# Substitutions in a minibinder against a Bacillaceae HNH endonuclease

The starting design was a 79-residue minibinder modelled against an HNH endonuclease from Bacillaceae, possibly a single domain of that protein. All structures and outcomes here were computed, and none was tested experimentally.

Target: MDERLLVASHIKPWSKSNNRERLDVNNGLLLCPNHDALFDKGHISFEKDGLLLISNSLDKYSKIFLNTNETMKIDLKVEQQKYMKWHRDNLFKIMNNTIINKLAIE

Starting design: MSFLERQGYTLLEETKDREAYEKQLSEDGRLQAGVTVTRDKKTGDRIANINYLEERRYDDSGDPYWVLIAVQRLKLPEQ

The binder's fifth strand paired with the target's L51–I54 strand, through backbone hydrogen bonds from binder W66 to target I54 and binder L68 to target L52. Binder L12, R18, A20 and T36 lay against the target helix bearing Y61 and F65, while binder Y58 and D63 reached target K93 and N97.

## Trial 1: E13Y

Binder E13, on the first strand, only grazed target Y61 and F65. E13Y was predicted to destabilize the complex relative to the starting design. The variant could not be placed reliably; a rigid ring may have been hard to fit beside two target aromatics.

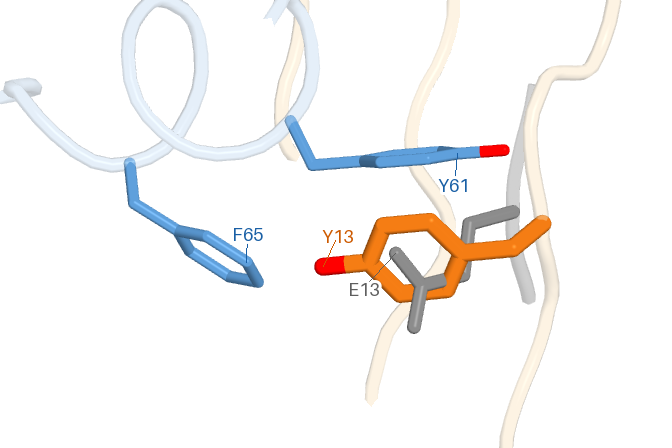
E13Y near target Y61 and F65, with the old side chain gray, the new one orange and target residues blue. Only one of the repeated predictions is pictured each time, with dashes for its possible hydrogen bonds; the discussion ignores those that don't recur across predictions.

## Trial 2: L12F

Next door, binder L12 rested against target Y61. Substituting phenylalanine was predicted to destabilize the complex, and left the binding mode uncertain. The side chain remained hydrophobic, so size or shape was the likelier problem.

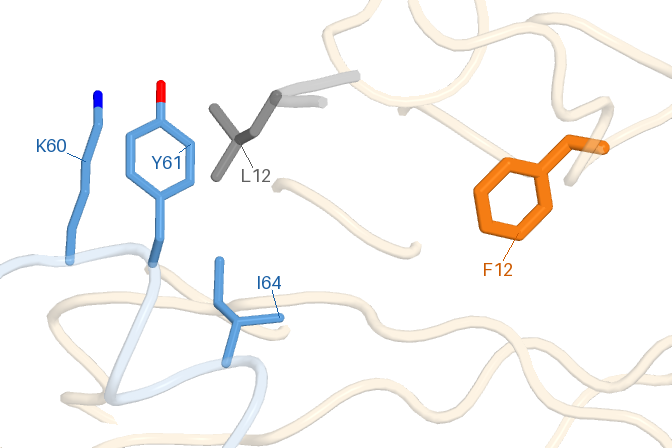
L12F overlaid on the earlier pose, beside target K60, Y61 and I64.

## Trial 3: L53I and V67F

Binder L53, on the fourth strand, brushed target I54 and K63, while binder V67, on the fifth, sat against target L51 and L53. Together, L53I and V67F were predicted to destabilize the complex greatly. No dependable pose emerged, and this trial could not separate the two substitutions.

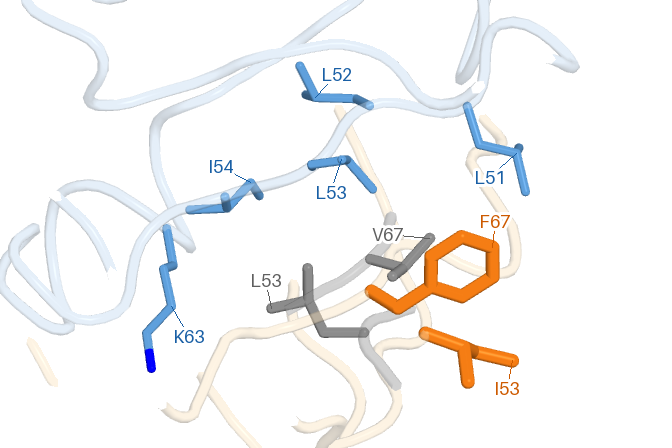
V67F and L53I overlaid on the earlier pose, with target L51–I54 and K63.

## Trial 4: E14K and D63N

Binder E14, on the first strand, had no lasting target contact, and binder D63, on the fifth, touched target N97. E14K with D63N was predicted to stabilize the complex, and this became the running best.

Binder K14 also made no lasting contact. Binder N63 met target N56 and hydrogen-bonded to the backbone of target N96 and T98, with another bond from its own backbone to N96. Binder E13 settled against target Y61. An amide can donate hydrogen bonds where a carboxylate cannot, which may have helped, though neither substitution was tested alone.

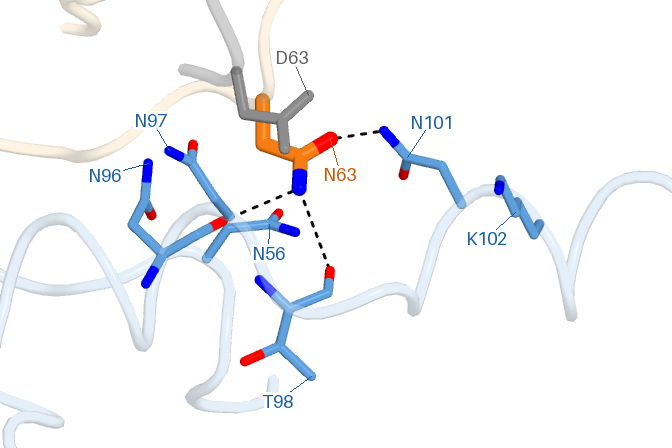
D63N among target N56, N96, N97 and T98.

## Trial 5: Y65L and V67T

On the pairing strand, binder Y65 leaned on target F92, and binder V67 on target L51 and L53. A large destabilization was predicted for Y65L with V67T, and the pose became unreliable. Losing an aromatic ring or bringing a hydroxyl against two leucines could each have been responsible.

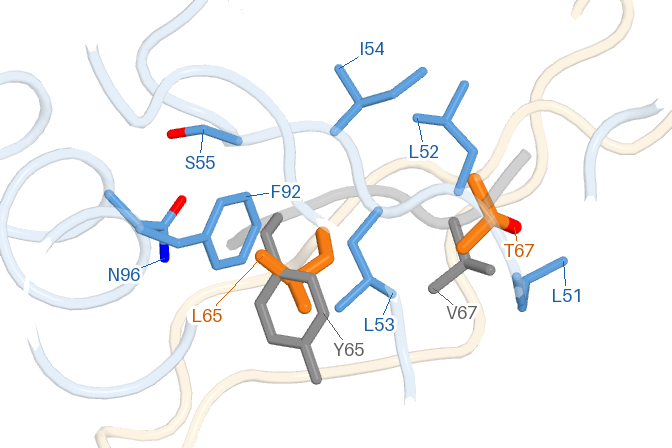
Y65L and V67T beside target L51, L53 and F92.

## Trial 6: V67F

V67F was next tried alone, replacing the binder valine that met target L51 and L53. It was predicted to destabilize the complex sharply, with no trustworthy pose. This substitution could therefore have sufficed to explain trial 3. Phenylalanine was probably too large for a site between closely paired strands.

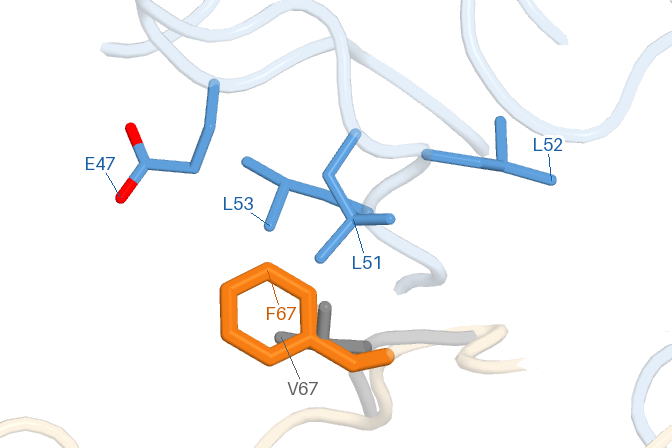
V67F near target L51, L52 and L53.

## Trial 7: L53M and V67P

Binder L53 now lay against target K63, and binder V67 still covered the two target leucines. L53M with V67P was predicted to destabilize the complex severely, and no arrangement was well supported. Proline fits poorly within a β-strand, making it the likelier cause, although methionine's share was unknown.

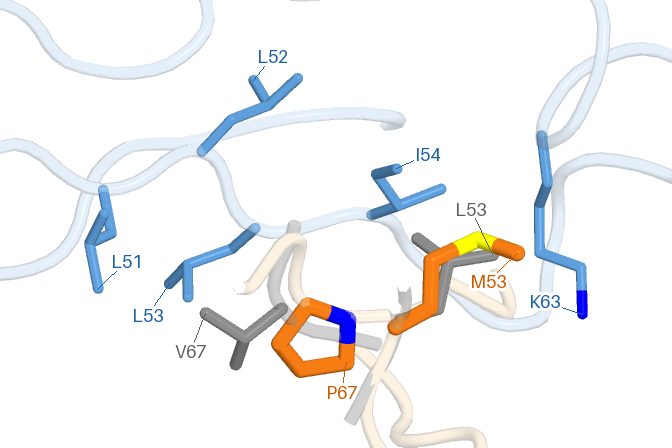
V67P and L53M overlaid on the earlier pose, with target L51–I54 and K63.

## Trial 8: E13A

In the running best, binder E13 contacted target Y61. E13A was predicted to leave stability essentially unchanged and was not kept. Alanine still reached target Y61, suggesting that the carboxylate had contributed little.

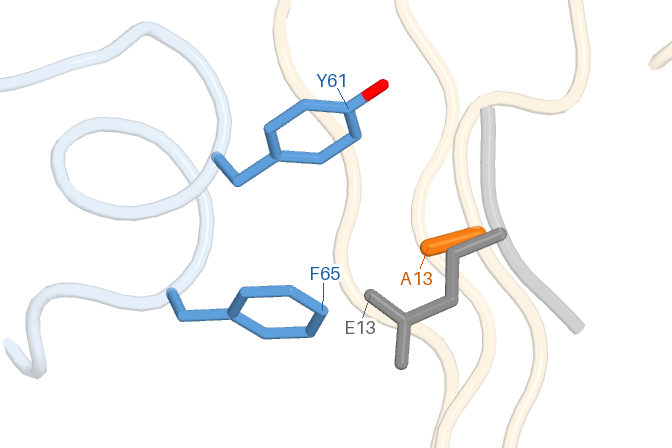
E13A beside target Y61 and F65.

## Trial 9: L68E

Binder L68 paired its backbone with target L52 and touched target L52, T68 and M72. L68E was predicted to destabilize the complex greatly. The variant had no reliable placement, plausibly because burying a charge against leucine and methionine costs hydration without supplying a partner.

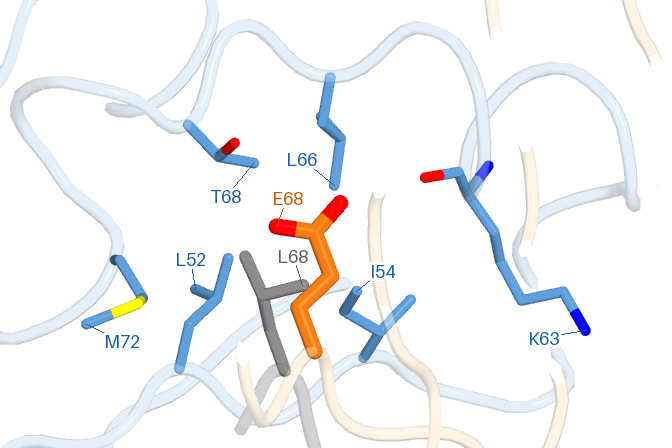
L68E overlaid on the earlier pose, near target L52, T68 and M72.

## Trial 10: L53F

Binder L53 rested on target K63. On its own, L53F was predicted to stabilize the complex, and it was carried into the running best.

The ring reached target I54 as well as K63, probably covering more nonpolar surface. Binder Q32 gained a hydrogen bond to target K63, and binder T36 and Y58 met target I64 and F92, respectively. Binder E13 left target Y61, and hydrogen bonds from binder T36 and N51 to the backbone of target I64 and K63 were lost.

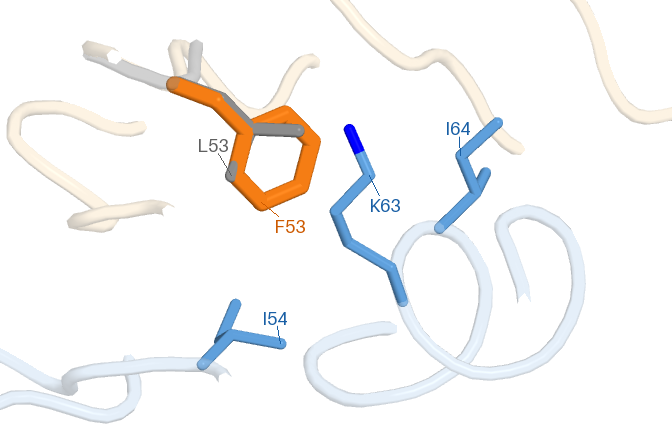
L53F with target I54, K63 and I64.

## Trial 11: E13A and L68M

Binder E13 now touched target F65, and binder L68 touched target L52, N67 and M72. E13A with L68M was predicted to have no appreciable effect on stability, so the running best stood.

Binder A13 met target Y61. Binder M68 retained the backbone pairing and the contacts with target L52 and M72, while binder T36 traded its packing against target I64 for a hydrogen bond to that residue's backbone. Methionine appeared to be an adequate nonpolar stand-in for leucine.

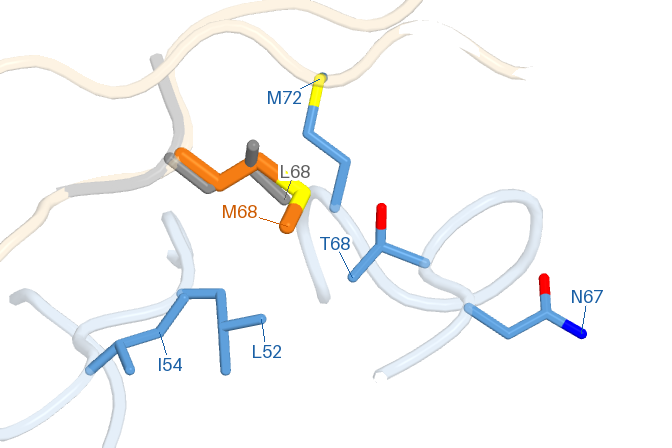
L68M near target L52, N67 and M72.

## Trial 12: F53Q and L68F

Binder F53 covered target I54 and K63, while binder L68 sat against target L52, N67 and M72. The prediction for F53Q with L68F was a large destabilization, with the pose left unresolved. Glutamine removed the helpful ring, and phenylalanine may have crowded the strand pairing, but their effects were not separated.

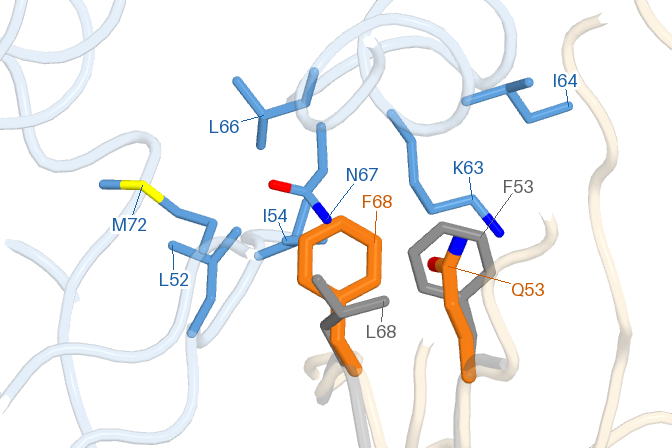
L68F and F53Q overlaid on the earlier pose, with target L52, I54, K63 and M72.

## Trial 13: E13M and N63E

Binder E13 contacted target F65, and binder N63 hydrogen-bonded with target N96. E13M with N63E was predicted to stabilize the complex, and both entered the running best.

Binder M13 spanned target Y61 and F65. Binder E63 gave up the bonds to target N96, touched N97 and formed a salt bridge with K102, while binder D60 formed another with target K93. Binder L12, N51 and Y58 lost contacts with target Y61, I64 and F92, respectively. Flexible methionine may have fitted where tyrosine had not, and glutamate may have reached a lysine beyond the original aspartate's range. Either or both could explain the gain.

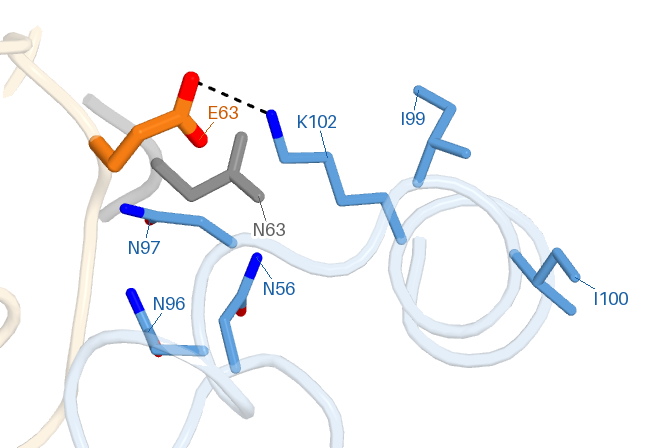
N63E near target N96, N97 and K102.

## Trial 14: E19N and Y65W

Binder E19, on the second strand, skimmed target F65, and binder Y65 lay against target L53 and F92. E19N with Y65W was predicted to destabilize the complex greatly.

Binder N19 had no persistent contact, and binder W65 kept target F92 but lost L53. The backbone of binder E63 gained hydrogen bonds to target N96 and N97, but binder D60 lost its salt bridge to target K93. The larger indole may have shifted this end of the interface, though E19N could also have contributed.

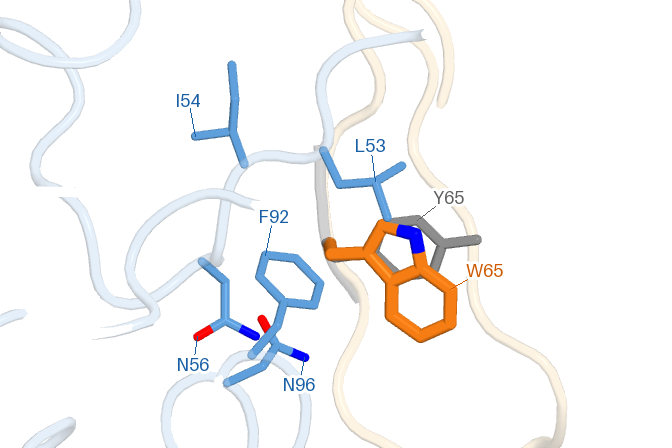
Y65W beside target L53, F92 and N96.

## Trial 15: E19Q and S61Q

Binder E19 and the loop residue S61 made only glancing contact with target F65 and N97, respectively. Changing both to glutamine was predicted to destabilize the complex severely.

Binder Q19 grazed target I64, and binder Q61 made no stable contact. Both salt bridges, to target K93 and K102, disappeared, and binder A20 lost target F65. The substituted residues' own contacts did not explain so large an effect, which may have been indirect.

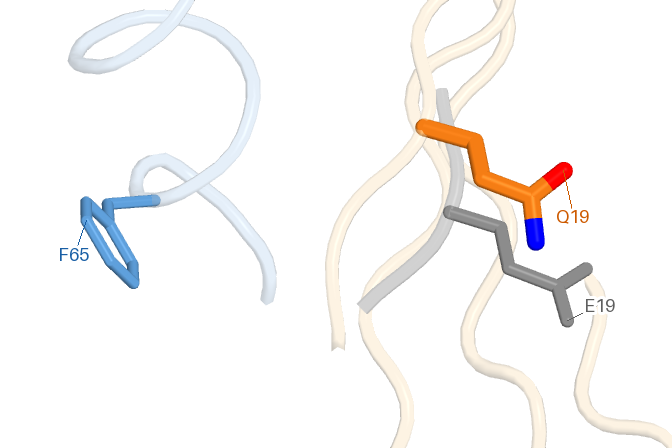
E19Q near target F65.

## Trial 16: A20V and R73K

Binder A20, on the second strand, nestled against target Y61, I64 and F65, while binder R73, on the fifth, brushed target E70. The pair A20V and R73K was predicted to destabilize the complex.

Binder V20 lost target Y61, and binder K73 only grazed target N69. Binder L12 and N51 regained contacts with target Y61 and I64, but binder Y65 lost target L53. Valine's extra bulk may have displaced the sheet, although it was not tested alone.

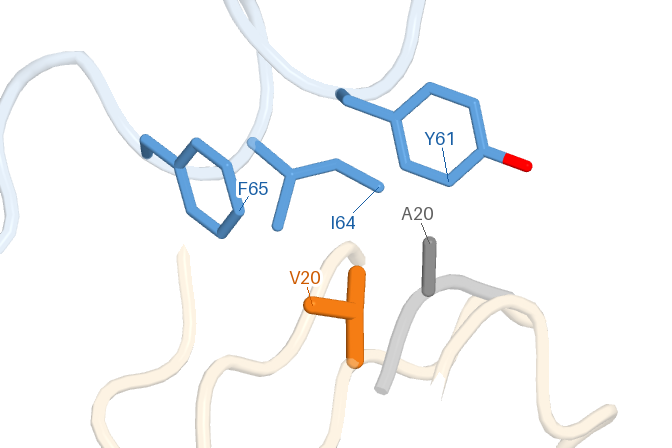
A20V with target Y61, I64 and F65, the old binder overlaid on the new pose.

## Trial 17: V71P

Binder V71, on the fifth strand, contacted target M72. V71P was predicted to destabilize the complex. The proline touched target T71 instead, and the distant salt bridge between binder E63 and target K102 was lost. Proline may have distorted the strand carrying both binder residues.

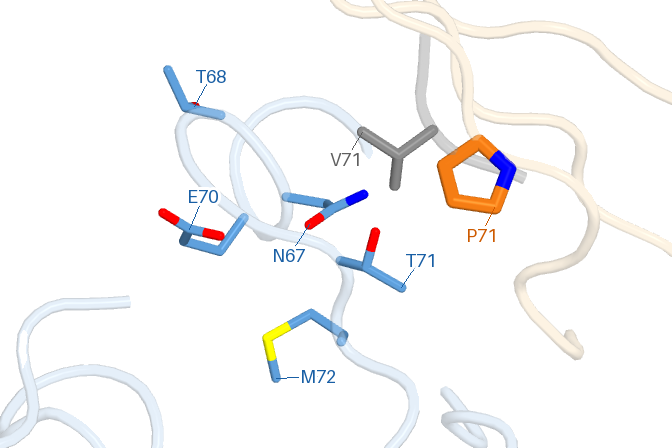
V71P near target T71 and M72.

## What the predictions favor against this target

The best design overall came from trial 13 and differed from the start by E13M, E14K, L53F and D63E. It was predicted to form a much more stable complex, with a confidently modelled interface.

Final design: MSFLERQGYTLLMKTKDREAYEKQLSEDGRLQAGVTVTRDKKTGDRIANINYFEERRYDDSGEPYWVLIAVQRLKLPEQ

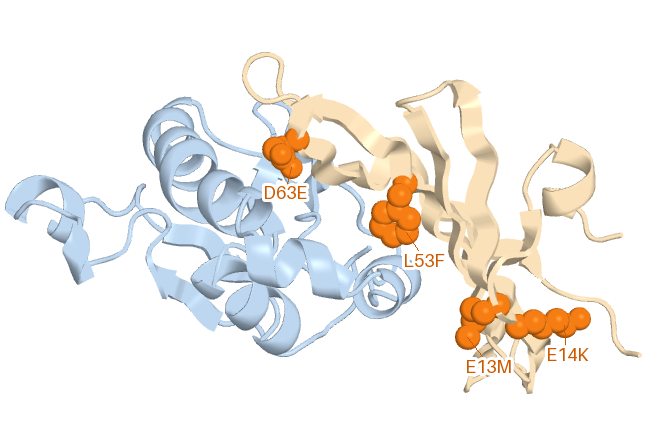
The final complex, with the target pale blue, the binder pale orange and the side chains changed from the start as orange spheres.

The predictions favored an intact strand, binder W66 to L68, paired with target L52–I54 and lined with closely fitting nonpolar side chains. Binder position 67 was best left as valine against target L51 and L53, position 68 accepted leucine or methionine against target L52 and M72, and position 65 did best as tyrosine against target L53 and F92. Phenylalanine at binder position 53, covering target I54, K63 and I64, gave the only gain traced to a single substitution.

On less direct evidence, target Y61 and F65 suited a flexible methionine at binder position 13 and a small alanine at 20, while target K93 and K102 suited acidic residues at binder positions 60 and 63. Both variants that replaced binder E19 fared badly, though each carried a second substitution.

The predictions argued against tyrosine at binder position 13, phenylalanine at 12 or 67, glutamate at 68, and proline in the pairing strand.